Changes to a nanobody against an ArsC family transcriptional regulator

The starting design is a 118-residue nanobody that sits against a mostly helical patch of its target, a bacterial ArsC family transcriptional regulator. All structures and binding effects described here are predicted by computation, not measured at the bench.

Target sequence: MSKVQILSYSGCSTCKKALKWLGERGVDVAVRPIVDEPPTAEELARWIPASGLPVRRWLNTSGQSYRALGKARVDAASDAEVARWLTEDGKLVKRPVLVKGSRVLVGFREDDYAALFG

Starting nanobody: QVQLQESGGGLVQPGGSLRLSCAASGSISSIYAMGWYRQVPGKERELVATIFSDGTTNFADSARGRFTISRGNAKNTVYLQMNNLKPEDTAVYYCWSVTVEDLFAYTWGQGTQVTVSS

Modelled complex:
């Protein structure tokens, strides 16, 4: 069986919704604390393309780490620089991140989860 | 350094098929992933498909089920087979690669035009 993991933050209401949805379906999921264990470079190299999203859609724009960088600095950065920031500071990563085999979902959209697990 | 050359674009009627090719040269033994993005003028590039060095693949939702990605026998050429083409698939298609030395330093080809029009 493919392992399913979810990168989550304990204070994140969206993460709680995703975990509840998974629990109701009996999905066995490994919870990974995104701040303590951010994505590695090798993981992001696979996960960003697998998500179908540009790397900038992976940014958590409502957190303190994003505010410390500032919109101007983020807008000026290359995609590669943004990806490296995500490996260095898990608070910058939009959560939750669900990984199942070669499929990656960023954030929680019930339709996307239903399509993946249904 | 890796260099990429696309070919196979052209004009095709709706419902038709095209096969794009991307030939890699240079330091190709370290290629980690190759794939395809597309761009409509004035818009951001969007993912189409990726193939990793271990053979796993990934597709954008717009391409899933209609497109396939494969690697040639020599492993330095990647093909995108595009079936059931729609006017919405009209774009410049770019081959893309990344090596193990810098997982976020993307190399891009020059692009090949695909036009789907009656």
């Amino acid at each position: 069986m493919s392992k399913v993991q979810i990168l989550s933050y304990s204070g994140c209401s969206t993460c709680k919704k995703a975990l509840k949805w998974l629990g109701e379906r009996g999905v066995d999921v490994a919870v990974r604390p995104i701040v303590d264990e951010p994505p590695t470079a090798e993981e992001l190299a696979r996960w960003i393309p697998a998500s179908g999203l540009p790397v900038r859609r992976w940014l958590n724009t409502s957190g303190q780490s994003y505010r410390a960088l500032g919109k101007a600095r983020v807008d000026a950065a290359s995609d590669a620089e943004v990806a490296r920031w995500l490996t260095e500071d898990g608070k910058l990563v939009k959560r939750p991140v669900l990984v199942k085999g070669s499929r990656v979902l960023v954030g929680f959209r019930e339709d996307d989860y239903a399509a993946l697990f249904g | 350094q890796v260099q990429l050359q696309e070919s196979g674009g052209g004009l095709v009627q709706p419902g038709g098929s095209l096969r794009l090719s991307c030939a890699a040269s240079g330091s190709i033994s370290s290629i980690y992933a190759m794939g395809w993005y597309r761009q409509v003028p004035g818009k951001e590039r969007e993912l189409v498909a990726t193939i990793f060095s271990d053979g796993t693949t990934n597709f954008a939702d717009s391409a899933r089920g209609r497109f396939t990605i494969s690697r040639g026998n020599a492993k330095n050429t990647v093909y995108l087979q595009m079936n059931n083409l729609k006017p919405e698939d009209t774009a410049v298609y770019y081959c893309w690669s990344v090596t193990v030395e810098d997982l976020f330093a993307y190399t891009w080809g020059q692009g090949t035009q695909v036009t789907v029009s009656s």

Numbering is sequential along each chain and follows no antibody scheme. In the binder's CDR3, F104 rests on target A41, L44, A45, A80 and A83, L103 covers target A41, E42 and A45, and D102 forms a salt bridge with target R84. Target R46 lies against F52 and pairs with D54, both in CDR2, and hydrogen-bonds to Y32 of CDR1, which also touches target A45. Binder L47 and W96 meet target P49, binder N58 meets target A50, and binder R64 sits near the like charge of target R103. Each candidate is made from the best design so far, called the parent.

1. The grip of the F104→W variant on the target is predicted to loosen. The parent's phenylalanine lies on a hydrophobic surface made of target L44 and the surrounding alanines, whereas the variant has no reliable placement. Tryptophan keeps the aromatic character, so its extra bulk may be the difficulty.

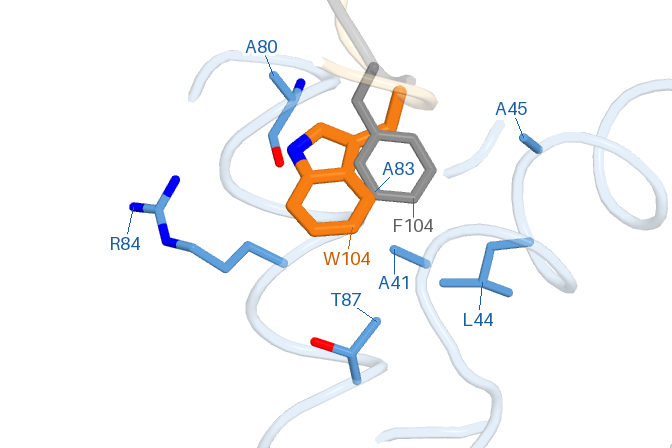
F104→W beside target A41, L44, A45, A80 and A83, with the old side chain gray, the new one orange and target residues blue. These views use one predicted model apiece and draw its polar contacts as dashes; the text follows the consensus of the predictions, so the two can differ.

2. The F104→V variant is predicted to show weaker binding than the parent. Its position on the target is too uncertain to read contacts from. Valine is hydrophobic but short and branched, and probably cannot span from target A41 and A45 to A80 and A83 as the ring does.

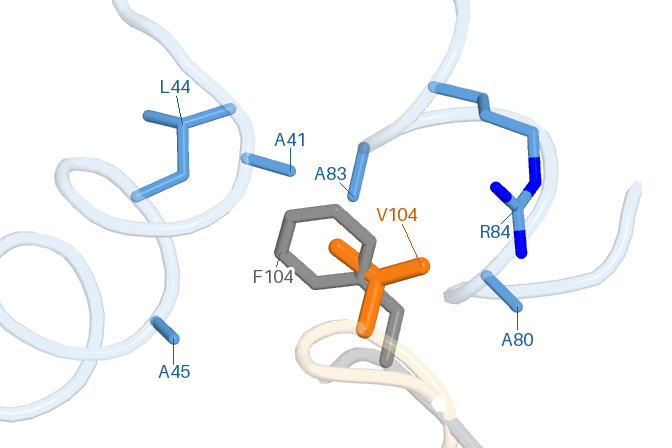
F104→V with target A41, L44, A45, A80, A83 and R84.

3. With T57→L in CDR2, binding is expected to stay about level with the parent. Threonine and leucine alike only graze target S102, so the added hydrophobic surface seems to have little to work with. Elsewhere, binder Y32 loses its packing against target A45. The change is not kept.

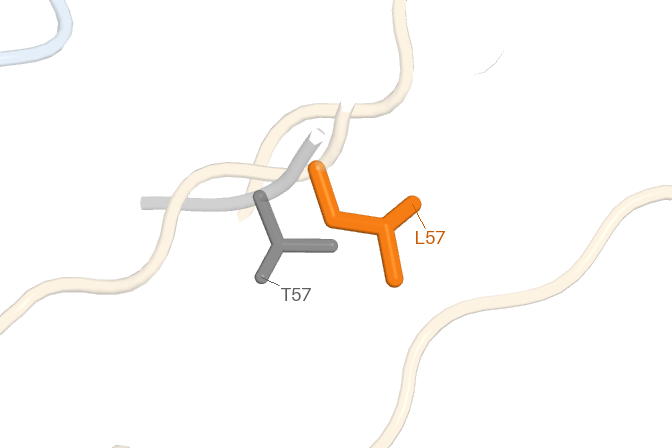
T57→L, with no target residue near enough to be drawn.

4. The computed effect of F52→D on binding is strongly negative. The parent's ring lies against target R46, and with aspartate no dependable pose emerges. An acid might look like a natural partner for arginine, but binder D54 already fills that role, and position 52 appears to need a broad packing surface.

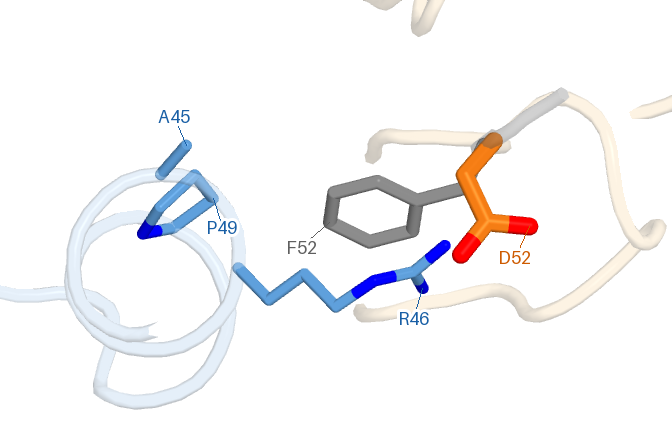
F52→D laid onto the parent's pose, with target A45, R46 and P49.

5. Against the parent, L103→G is predicted to make a far poorer binder. Leucine covers target A41, E42 and A45, while the glycine variant cannot be placed with any assurance. Removing the side chain likely gives up that packing and also makes CDR3 more flexible right beside F104.

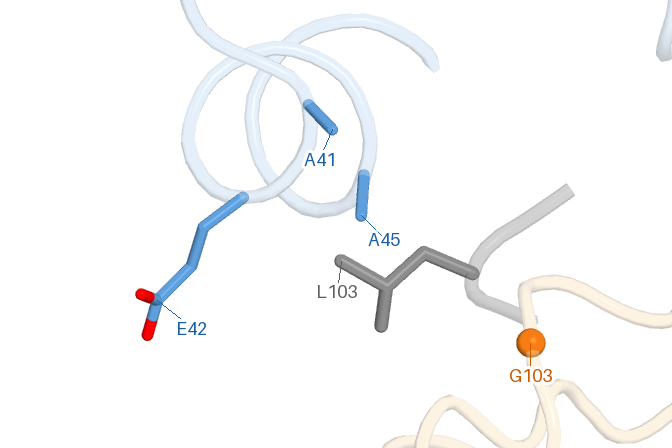
L103→G laid onto the parent's pose, with target A41, E42 and A45.

6. With D54→Q, the modelled grip loosens sharply. Aspartate forms a salt bridge with target R46, and the variant settles into no clear arrangement. Glutamine can still hydrogen-bond, but it is neutral and longer, which suggests that the charge, the short reach or both matter here.

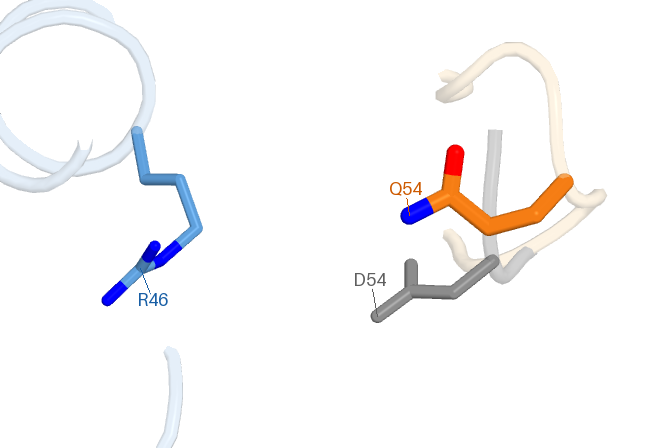
D54→Q beside target R46.

7. The Y32→E candidate is expected to show much weaker binding than the parent. Tyrosine leans on target A45 and hydrogen-bonds to R46; where glutamate would sit is unresolved. As at position 52, a negative charge near the arginine seems a poor substitute for an aromatic ring.

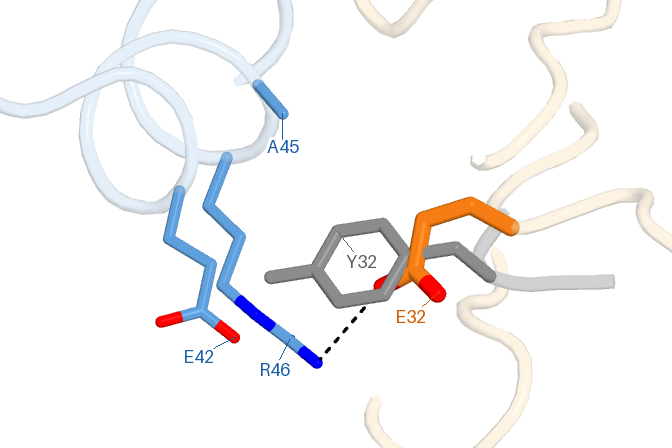
Y32→E with target E42, A45 and R46.

8. Once F52→G is introduced, predicted binding falls far below the parent's. No side chain remains to lie against target R46, and the complex is poorly defined. Since glycine and aspartate both fare badly, loss of the ring is the simplest shared explanation.

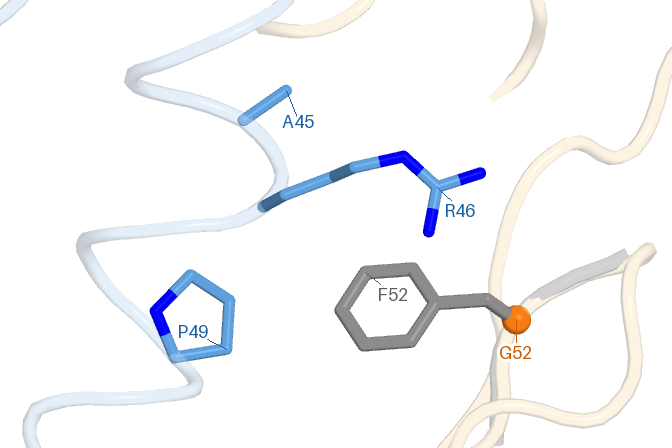
F52→G laid onto the parent's pose, with target A45, R46 and P49.

9. The predicted effect of F104→P is severely negative, and the variant yields no trustworthy pose. Proline offers little to replace the phenyl ring on target L44 and the nearby alanines. It also constrains the backbone and may distort CDR3, which could explain why it costs more than valine or tryptophan.

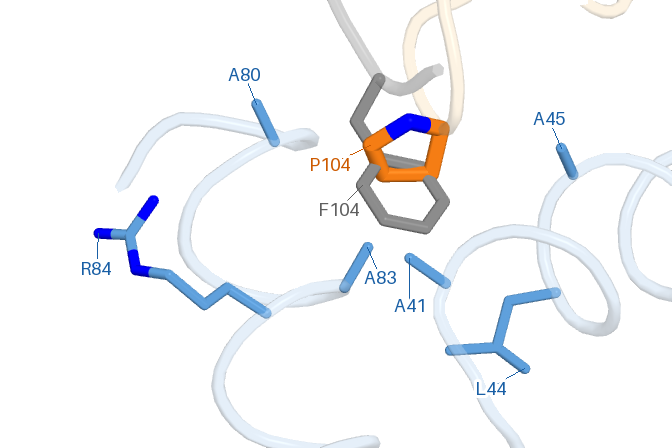
F104→P with target A41, L44, A45, A80, A83 and R84.

10. Against the parent, Y32→W is predicted to give a better binder. Tyrosine's hydrogen bond to target R46 goes, but tryptophan keeps the contact with A45 and also spreads over E42 and R46. Binder F104 gains packing against target T87 as well. The wider ring plausibly repays the lost bond by covering the aliphatic parts of the charged side chains. This candidate becomes the parent.

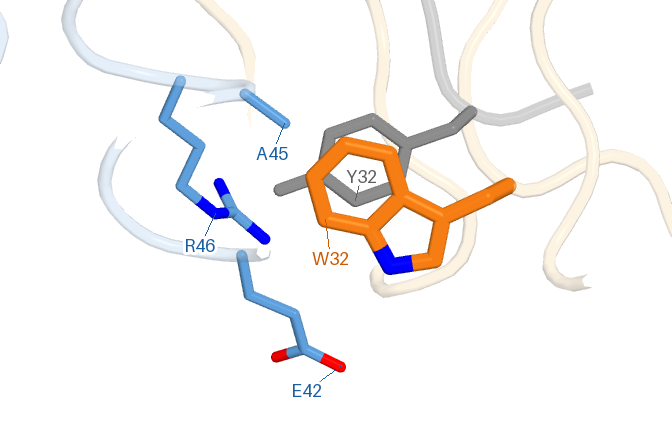
Y32→W with target E42, A45 and R46.

11. The grip of the N58→W variant is predicted to tighten. In the current parent, asparagine only brushes target R46, A50 and S102. Tryptophan lies against A50 and S102 and hydrogen-bonds to the S102 backbone. The indole seems to suit this spot because it combines reach, a flat face and an NH donor. W58 is carried forward with W32.

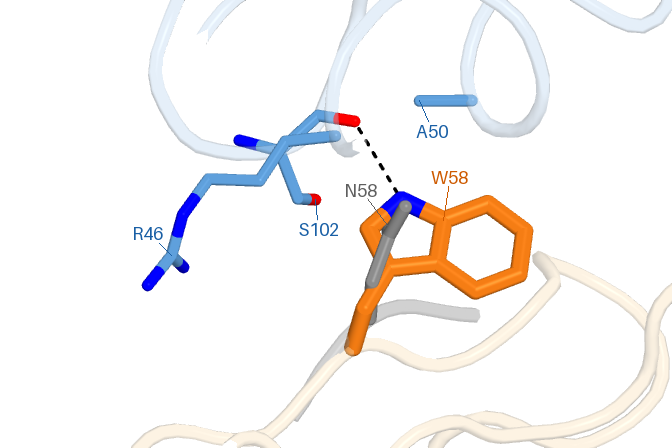
N58→W with target R46, A50 and S102.

12. The D102→L variant is predicted to show far weaker binding than the parent. Leucine cannot reproduce aspartate's salt bridge to target R84, and the nanobody finds no convincing seat. Although its neighbours L103 and F104 are hydrophobic, this position apparently needs to answer a positive charge.

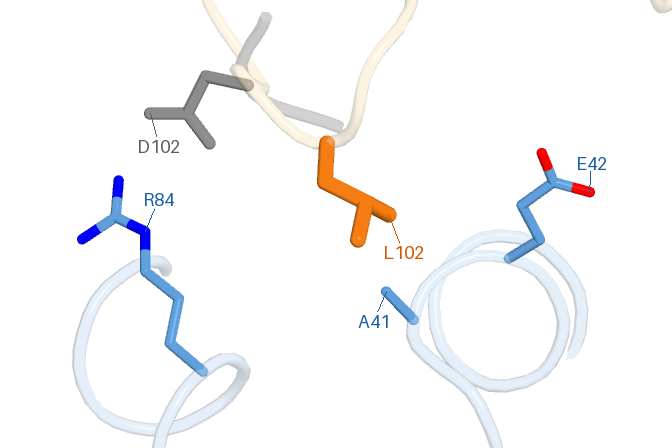
D102→L laid onto the parent's pose, with target A41, E42 and R84.

13. With W58→E, binding is expected to drop steeply relative to the parent. Glutamate still rests against target S102, but the backbone hydrogen bond and the packing with A50 are gone, and binder F104 loses target T87. A carboxylate has neither the indole's surface nor its donor, which probably accounts for the drop. W58 stays.

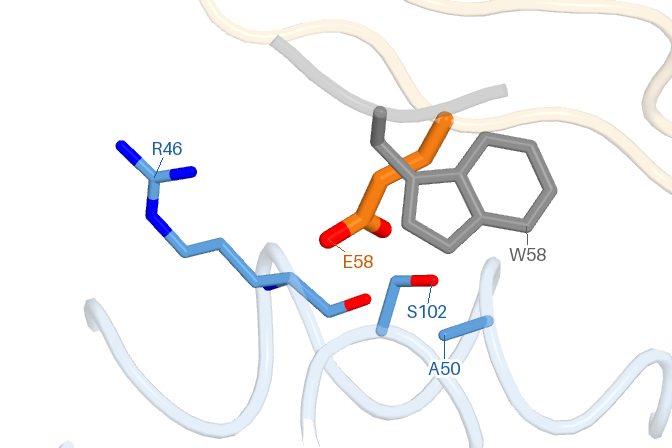
W58→E with target R46, A50 and S102.

14. The modelled effect of W32→S on binding is strongly negative. Tryptophan stretches across target E42, A45 and R46, while the serine variant's position remains uncertain. Serine has a hydroxyl, as the original tyrosine does, but is likely much too small to cover this stretch of helix.

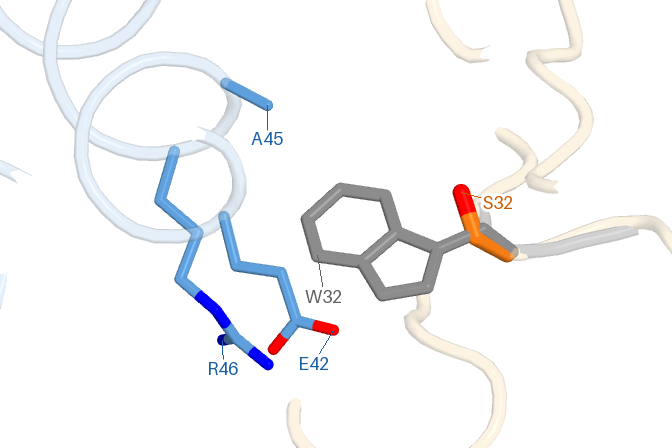
W32→S laid onto the parent's pose, with target E42, A45 and R46.

15. Compared with the parent, F52→Y is predicted to leave the nanobody a better binder. Both rings lie against target R46, and elsewhere binder F104 gives up a contact with target R84. Keeping the ring fits the earlier results at this position, but the contacts do not explain why the hydroxyl helps. Y52 joins W32 and W58 in the parent.

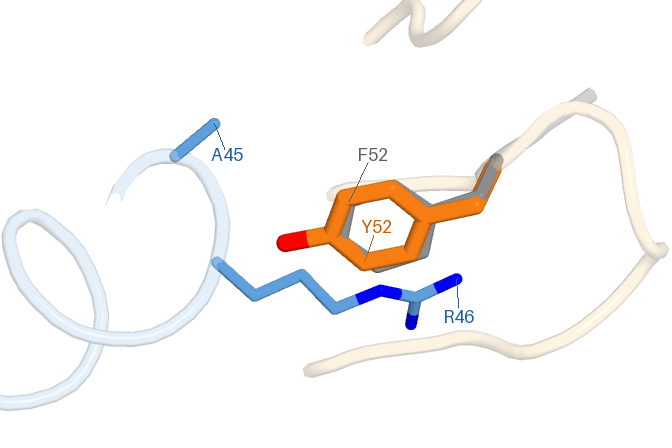
F52→Y with target A45 and R46.

16. With Y106→W in CDR3, the computed grip loosens. Tyrosine only skims target P49, and tryptophan makes no lasting contact with the target, while binder F104 regains its contact with target R84. These small shifts give no clear reason for the loss, and the parent is retained.

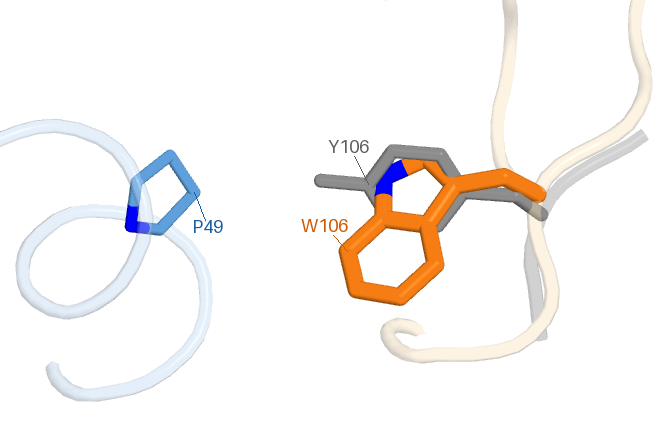
Y106→W beside target P49.

The best design overall is candidate 15, which carries Y32→W, F52→Y and N58→W. It is predicted to bind far better than the starting nanobody, and its interface is modelled with confidence.

Final nanobody: QVQLQESGGGLVQPGGSLRLSCAASGSISSIWAMGWYRQVPGKERELVATIYSDGTTWFADSARGRFTISRGNAKNTVYLQMNNLKPEDTAVYYCWSVTVEDLFAYTWGQGTQVTVSS

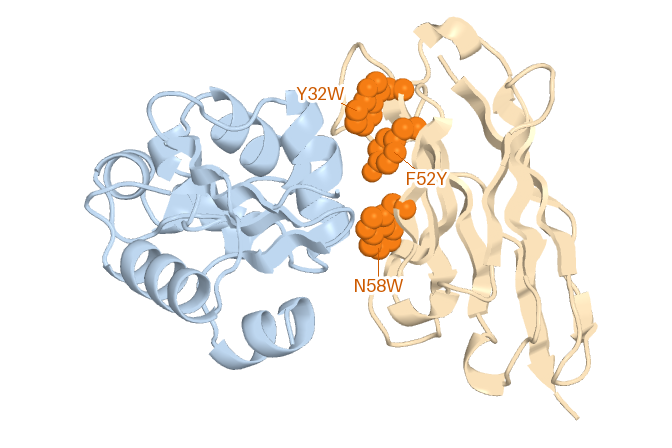
The whole final complex, with the target pale blue, the binder pale orange and the side chains that differ from the start as orange spheres.

Against this target, the predictions favor broad side chains laid over the alanine-rich helical surface, with acids placed to meet the arginines. Target R46 is a focus: binder W32 and Y52 lie against it, D54 forms a salt bridge with it, and T56 adds a hydrogen bond. Positions 32 and 52 both do best with aromatic rings, tryptophan at 32 and tyrosine at 52 among those tried. In CDR3, the favored set is aspartate at 102 facing target R84, leucine at 103 over target A41, E42 and A45, and phenylalanine at 104 on the patch around target L44. At position 58, tryptophan bridges target A50 and the S102 loop. The framework adds contacts that no candidate tests: L47 with target P49, D61 in a salt bridge with target R103, and R64 hydrogen-bonded to target S102, though still close to the positive charge of R103.

The predictions argue against trading the rings at 32, 52 or 58 for acids, even with an arginine nearby, and against cutting 32, 52 or 103 down to very small residues. They also disfavor neutral replacements for D54 and D102. Added size is not a general remedy: leucine at 57 brings no predicted gain, tryptophan at 106 a predicted loss, and at 104 phenylalanine is favored over both the larger and the smaller side chains tried.